Student: Our target is an ATP-binding sugar transporter protein, and the site is a helical stretch with neighboring strands and loops.

Target sequence: MPLPLKKAVDSLFNRCGTIGNYQGRGVLFLLIEPDEVVGVGFVKAHTDTHFMKIRMSDAPDLAVGDTIETDAVTYRVHKEPVKDIHNLVWSVDVLCN

Starting minibinder: HRRIVIRYRDADGEEREIVVDDVDELLDALIRILREFKVKGYRSGAFIYDILARLAEKEDEGGEVRVYLKDKDVTLVLYFVDD

In silico complex, binder last:
């Protein structure tokens, strides 16, 4: 019996996602905390570069240079977004402005 | 029907096993476990996403998803069981 992965992803984004403005629309995204990833967080990794996940259905044409804006921070897509193997989620390197 | 088991050693060193029947229970359990260990940073959501993606891969092949949180010295083990 297959895991209903799309339902799980949608529920996860609803529970844990942060809302941002993408091209005038609200979209949910997930951030990965640098100190969770490696010891890089001990050195200063959270000054500019973050990683985020965005559902492909929310931003099908996501590209380098696009922005996701919040009240506190504007994130800019730094490198080409990478699709997950399930074609549900973009993995994105972003820079904080 | 198929269930998911989550095994981990809690902060007191006790082995714990949680059995969940659906996606919502799975997410509730994972969020609570990460909060129990004070997983800091911005969001635990991306971490949980990686678990979900790995579980989807293991569903047909069998086997376990093992996730180690080095700074917390916690390993989570997740796998499917059939009734």
């Amino acid at each position: 019996m297959p895991l209903p992965l799309k339902k799980a992803v949608d529920s996860l984004f609803n529970r844990c996602g942060t809302i941002g403005n993408y091209q005038g629309r609200g979209v949910l995204f997930l951030l990965i905390e640098p100190d969770e990833v490696v010891g890089v967080g001990f050195v200063k990794a959270h000054t500019d570069t973050h990683f985020m996940k965005i559902r492909m259905s929310d931003a099908p044409d996501l590209a380098v240079g696009d922005t996701i804006e919040t009240d506190a921070v504007t994130y800019r897509v730094h490198k080409e977004p990478v699709k997950d193997i399930h074609n549900l989620v973009w993995s994105v390197d972003v820079l904080c402005n | 029907h198929r269930r998911i088991v989550i095994r981990y050693r809690d902060a007191d060193g006790e082995e714990r096993e949680i059995v969940v029947d659906d996606v919502d229970e799975l997410l509730d359990a994972l969020i609570r476990i990460l909060r129990e260990f004070k997983v800091k940073g911005y969001r635990s959501g991306a971490f949980i996403y990686d678990i979900l993606a790995r579980l989807a891969e293991k569903e047909d092949e069998g086997g376990e998803v093992r996730v180690y949180l080095k700074d917390k010295d916690v390993t989570l083990v997740l796998y499917f069981v059939d009734d």

How do they meet?

Tutor: The binder lays two helices against target residues including A8, L12, R15 and K53. Structures and binding outcomes here are all computed predictions, not measurements.

Student: The first candidate is I48L/A53R/A56W. Binder I48 and A56 rest on target L12 and L5, while A53 grazes target H86.

Tutor: The modelled interaction gets weaker, so the start remains the working design. W56 adds target H86, but binder I31 loses target C16 and binder Y49 trades target V9 for L12. The added bulk may shift the helices.

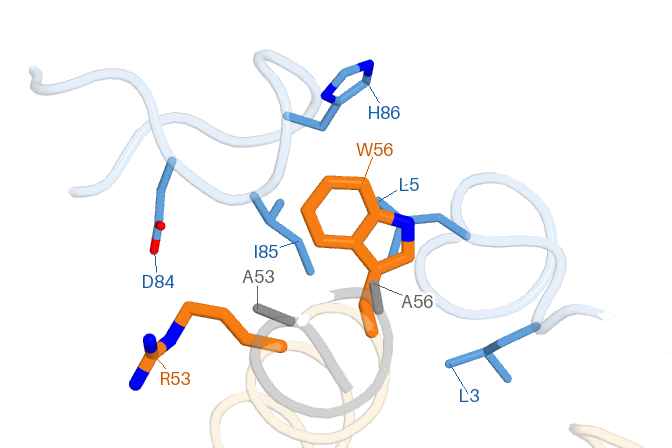
A56W and A53R near target L5, I85 and H86, with old side chains gray, new ones orange and target residues blue. Dashes in these pictures mark polar contacts in a single prediction; the text counts only contacts that most of the models share.

Student: What about K40V/I48W/E59F? K40 has no stable partner, I48 touches target L12, and E59 meets target P2 and L3, hydrogen-bonding to the latter's backbone.

Tutor: This is expected to be a much weaker binder, with no reliable placement. Tryptophan may crowd target L12, and phenylalanine's side chain cannot supply that hydrogen bond.

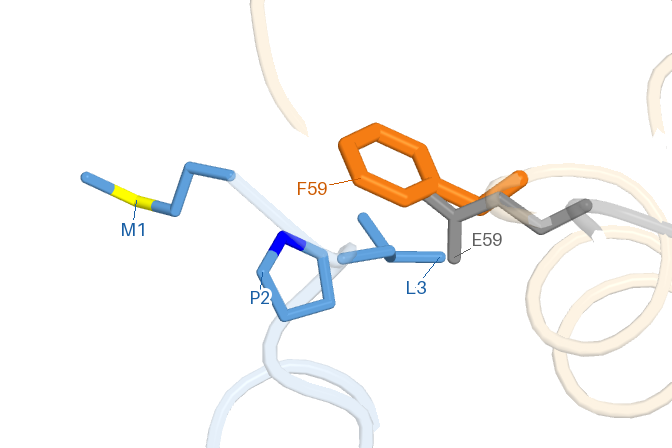
E59F beside target M1, P2 and L3.

Student: And R43L/A53S? R43 only brushes target L31 and E36, as A53 does target H86.

Tutor: The pair is predicted to be helpful and enters the working design. L43 lies against target E33, and S53 makes hydrogen bonds with target H86, one involving backbone. A small hydroxyl probably suits that loop, though either change could be responsible.

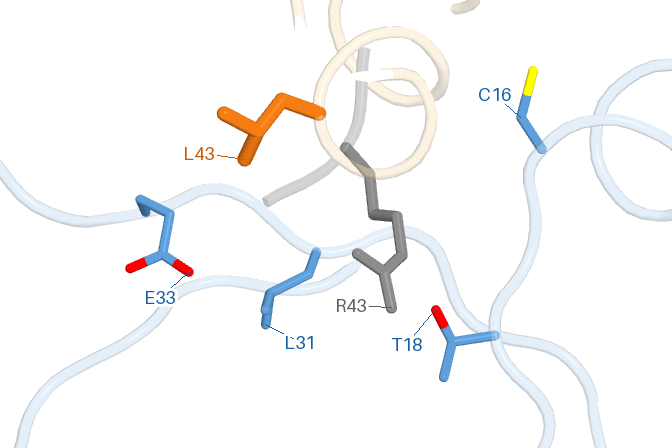
R43L near target L31 and E33.

Student: In A56L/F80V, the alanine sits on target L5, and the phenylalanine, on a strand, skims target L3.

Tutor: The modelled interaction gets much weaker. L56 still meets target L5 and V80 has no lasting contact, while binder S53 loses its backbone bond with target H86. Leucine may prop the helix away.

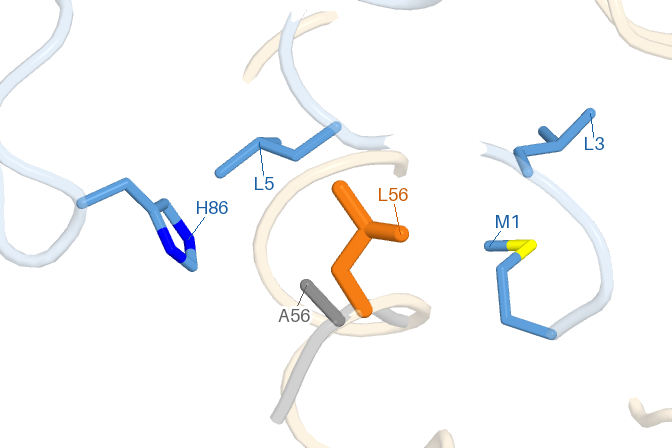
A56L near target L5 and H86.

Student: L43K/S53P replaces the residues touching target E33 and bonding to target H86. What follows?

Tutor: Predicted binding weakens. K43 forms a salt bridge with target E33, but P53 rests on target I85 without the H86 bonds. Proline lacks a hydroxyl and may also distort the second helix.

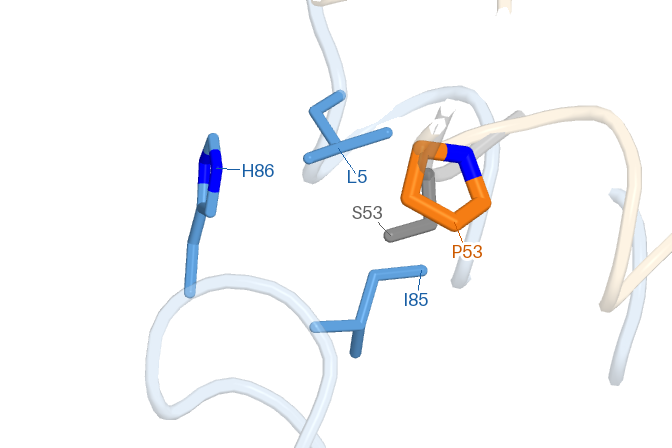
S53P beside target I85 and H86.

Student: Take G45L/A46G/S53R. G45 lies just within reach of target L12, C16 and L30, A46 touches target I32, and S53 bonds to target H86.

Tutor: It is predicted to be very harmful, and no dependable complex emerges. Leucine may not fit where glycine was, though the other changes could also matter.

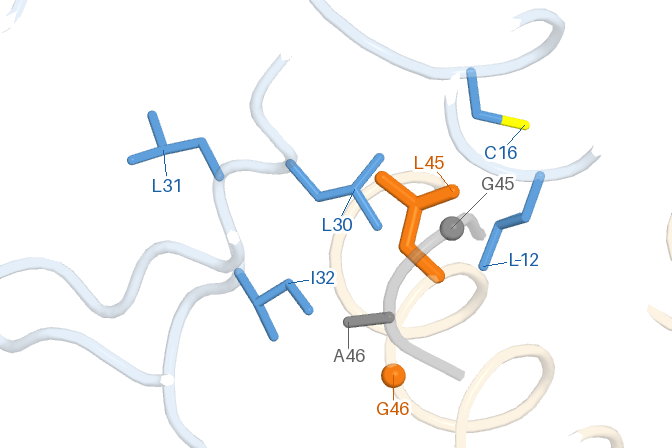
G45L and A46G near target L12, L30 and I32.

Student: How does L27W/Y42R/L52Y fare? L27 contacts target S11, L12 and R15, Y42 grazes target L31 and E33, and L52 covers target A8 and L12.

Tutor: A far weaker binder is expected, and its position is uncertain. Both leucines meet target L12, so larger aromatic rings plausibly overcrowd that patch.

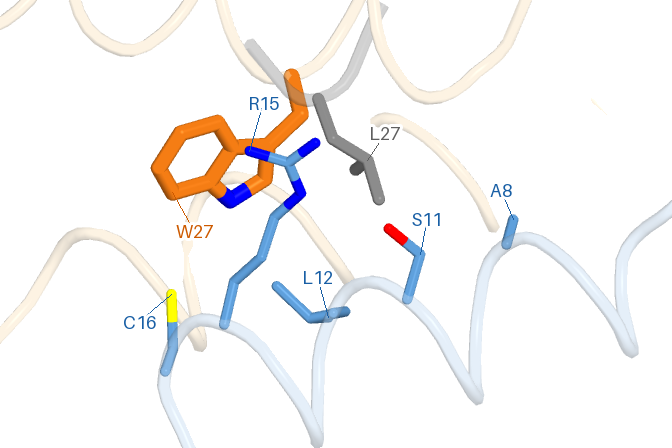
L27W near target S11, L12 and R15.

Student: H1I/L27V/L52V shortens those leucines and replaces H1, which touches target M1.

Tutor: The modelled interaction weakens. I1 finds target P4, but V27 keeps only target L12, and V52 scarcely reaches the surface. Valine seems too short.

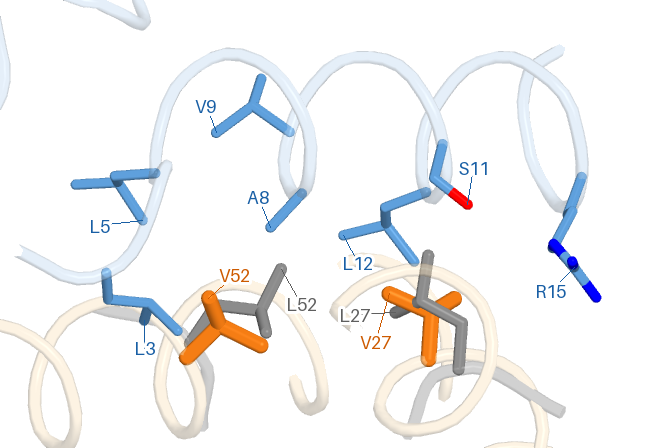
L27V and L52V near target A8, L12 and R15.

Student: L27A/G45A/L52V alters the same leucines, plus the glycine near target C16.

Tutor: Predicted binding is much weaker, without a trustworthy arrangement to inspect. Lost hydrophobic packing is a likely cause, perhaps with crowding at binder position 45.

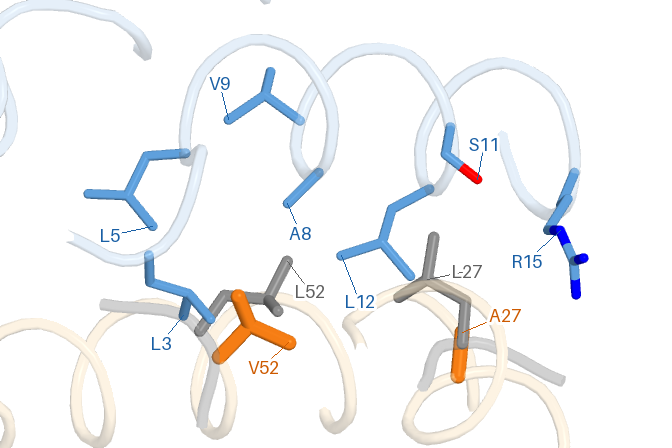
L52V and L27A near target A8, S11 and L12.

Student: What of Y49L/A56G? Y49 touches target V9, K53 and V89 and hydrogen-bonds to target D84, while A56 meets target L5.

Tutor: It is predicted to be about neutral, and the working design stays. L49 loses target D84 but adds target L12, F13 and L30, while G56 makes only glancing contact. New hydrophobic packing may offset the losses.

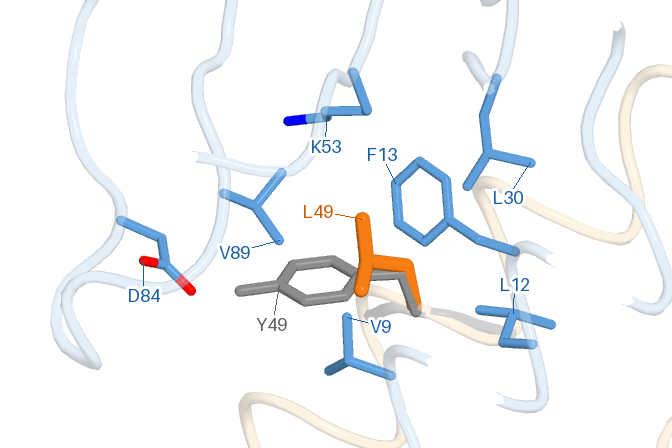
Y49L among target V9, L12, F13, L30 and D84.

Student: With R2M/L52A, the arginine starts out grazing target M1, and the leucine covering target A8 and L12.

Tutor: The modelled interaction gets far weaker. M2 gains target L3, but A52 loses the leucine's packing, probably leaving a hollow in the interface.

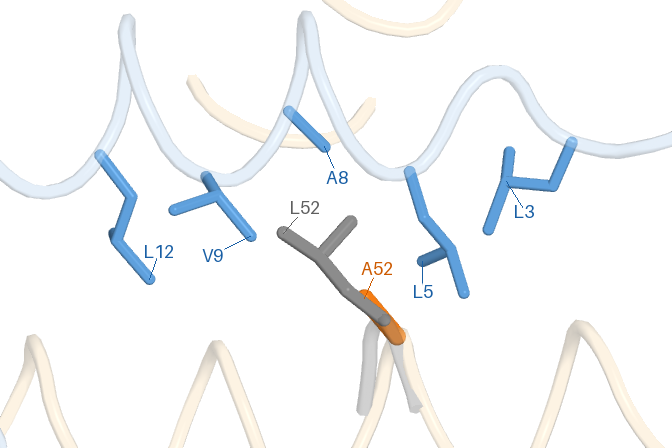
L52A near target A8 and L12.

Student: And Y49W/L52M/S53G? These residues currently engage target D84, L12 and H86, respectively, among others.

Tutor: Together they are predicted to be very harmful. W49 gains target L12 and L88 but loses D84, M52 retains only target A8, and G53 keeps just the backbone bond with target H86. The larger ring apparently cannot repay those losses.

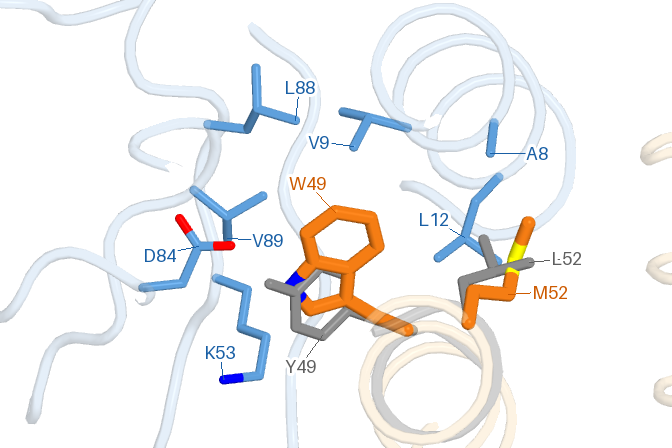
Y49W and L52M near target A8, L12, D84 and L88.

Student: Consider D24K/I48T. D24 hydrogen-bonds to target S11 and pairs with target R15, while I48 touches target L12.

Tutor: That is expected to be a much weaker binder. K24 loses both bonds, and T48 still meets target L12. Lysine probably repels the arginine, and threonine offers less hydrophobic surface.

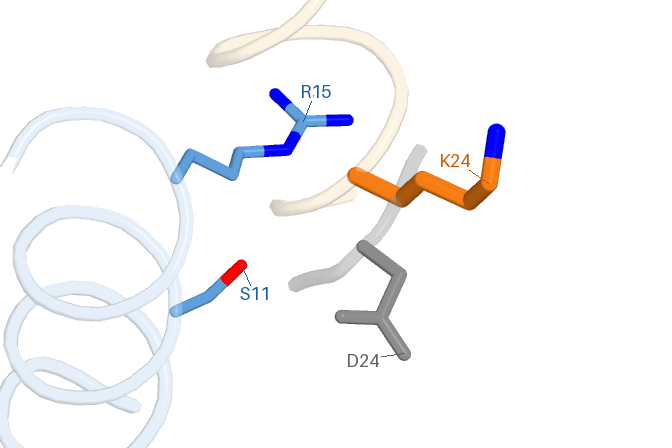
D24K beside target S11 and R15.

Student: In L27A/L55F, L27 spans target S11, L12 and R15, whereas L55 just brushes target L3.

Tutor: Modelled binding weakens sharply. F55 remains marginal, A27 has no persistent contact, and binder D24 loses its bonds to target S11 and R15. L27 may help seat the first helix.

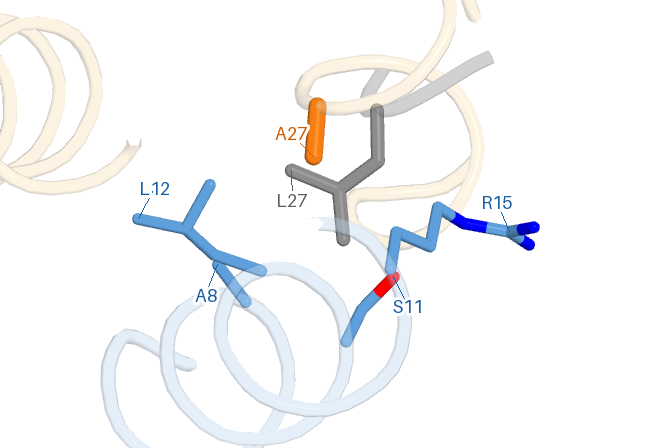
L27A near target S11, L12 and R15.

Student: What about L43E/G45E/S53G? L43 rests on target E33, G45 skims target L12, C16 and L30, and S53 bonds to target H86.

Tutor: The prediction is a far weaker interaction, with no credible docking. One glutamate may repel target E33 while the other buries charge in a tight, nonpolar spot.

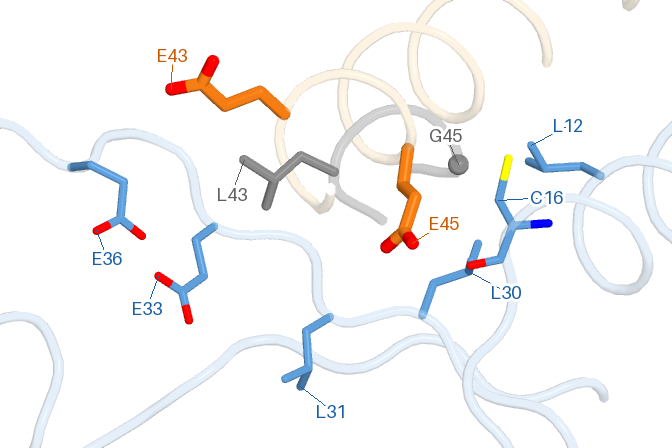
G45E and L43E near target L12, L30 and E33.

Student: Then R2H/V23A/L52E? R2 grazes target M1, V23 touches target P4 and A8, and L52 covers target A8 and L12.

Tutor: It is predicted to be harmful. H2 hardly reaches target P2, A23 loses target P4, and E52 makes only faint contacts. A carboxylate probably suits this hydrophobic patch poorly.

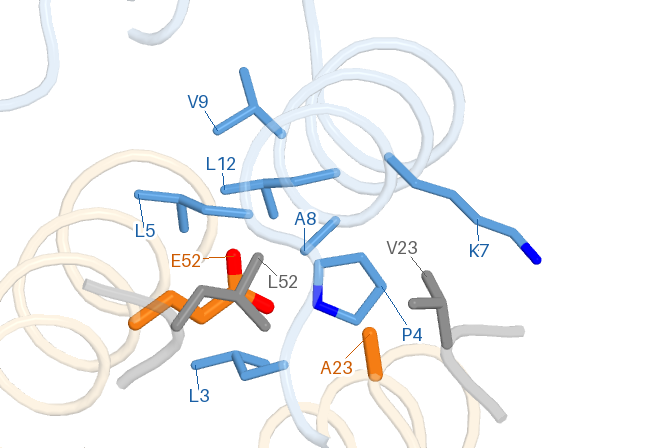
L52E and V23A near target P4, A8 and L12.

Student: How about D24E/V67A/Y68K? D24 bonds to target S11 and R15, while the two strand residues have no regular target partner.

Tutor: The modelled interaction gets stronger, and all three join the working design. E24 keeps both bonds and adds a backbone hydrogen bond with target R15, while binder K70 gains a salt bridge to target D35. Glutamate's reach may help, but so might the strand changes, by repositioning K70.

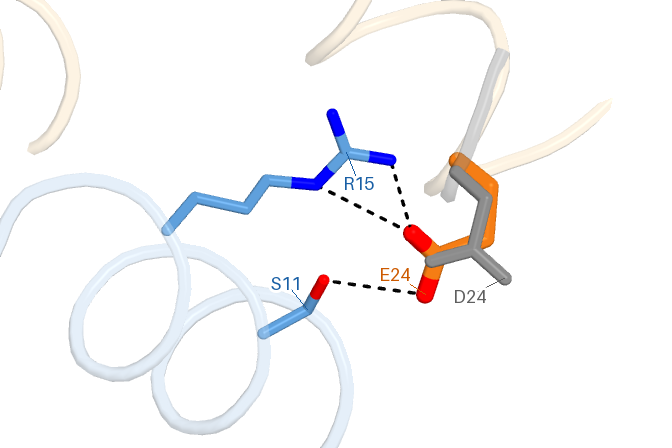
D24E beside target S11 and R15.

Student: And R2M/Y49L/E61K? R2 brushes target M1, Y49 contacts target V9, K53, D84 and V89, and E61 has no settled contact.

Tutor: Predicted binding is essentially unchanged, so these are not kept. M2 meets target L3, L49 trades target D84 for L12, K61 stays unengaged, and binder L43 loses target E33. Gains and losses may cancel.

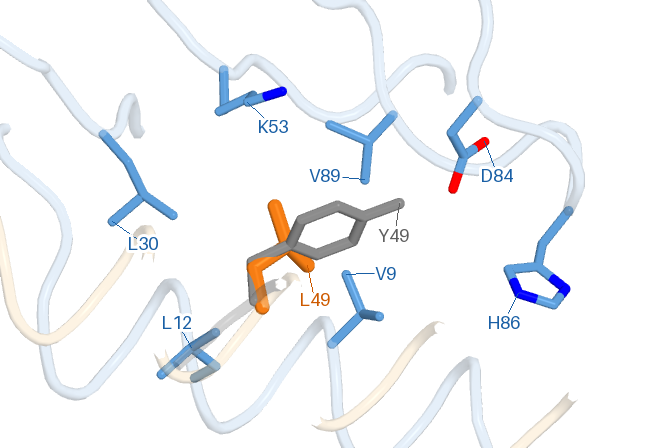
Y49L among target V9, L12, D84 and V89.

Student: Which design comes out best overall?

Tutor: The one carrying D24E/R43L/A53S/V67A/Y68K, which has a confidently modelled interface and is expected to be a stronger binder than the start.

Its sequence: HRRIVIRYRDADGEEREIVVDDVEELLDALIRILREFKVKGYLSGAFIYDILSRLAEKEDEGGEVRAKLKDKDVTLVLYFVDD

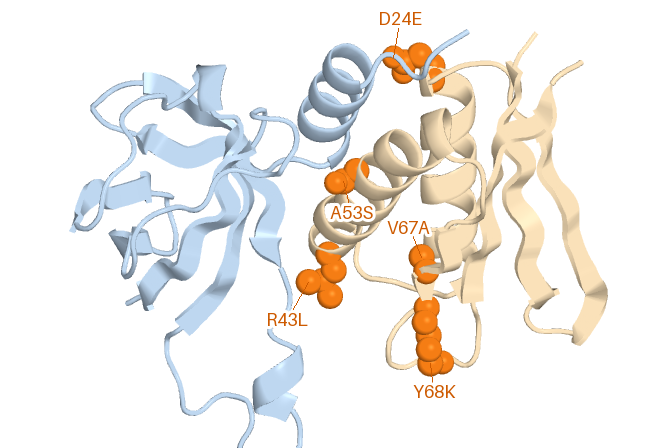
The final complex, with the target pale blue, the binder pale orange and side chains that differ from the start as orange spheres.

Student: So what does this target want from a binder?

Tutor: The predictions favor leucines at binder positions 27 and 52, with I48, around target L12. Every candidate replacing either leucine fares worse, whether with something larger or smaller. Acidic residues at binder positions 24 and 28 complement target R15, serine at 53 bonds to target H86, and L43, E59 and K70 hold the edges. Binder position 49 appears to accept tyrosine or leucine.

They also favor keeping binder G45, staying small at 56, and avoiding positive charge at 24 and proline or arginine at 53. Since the changes come in groups, each single-position preference remains an inference.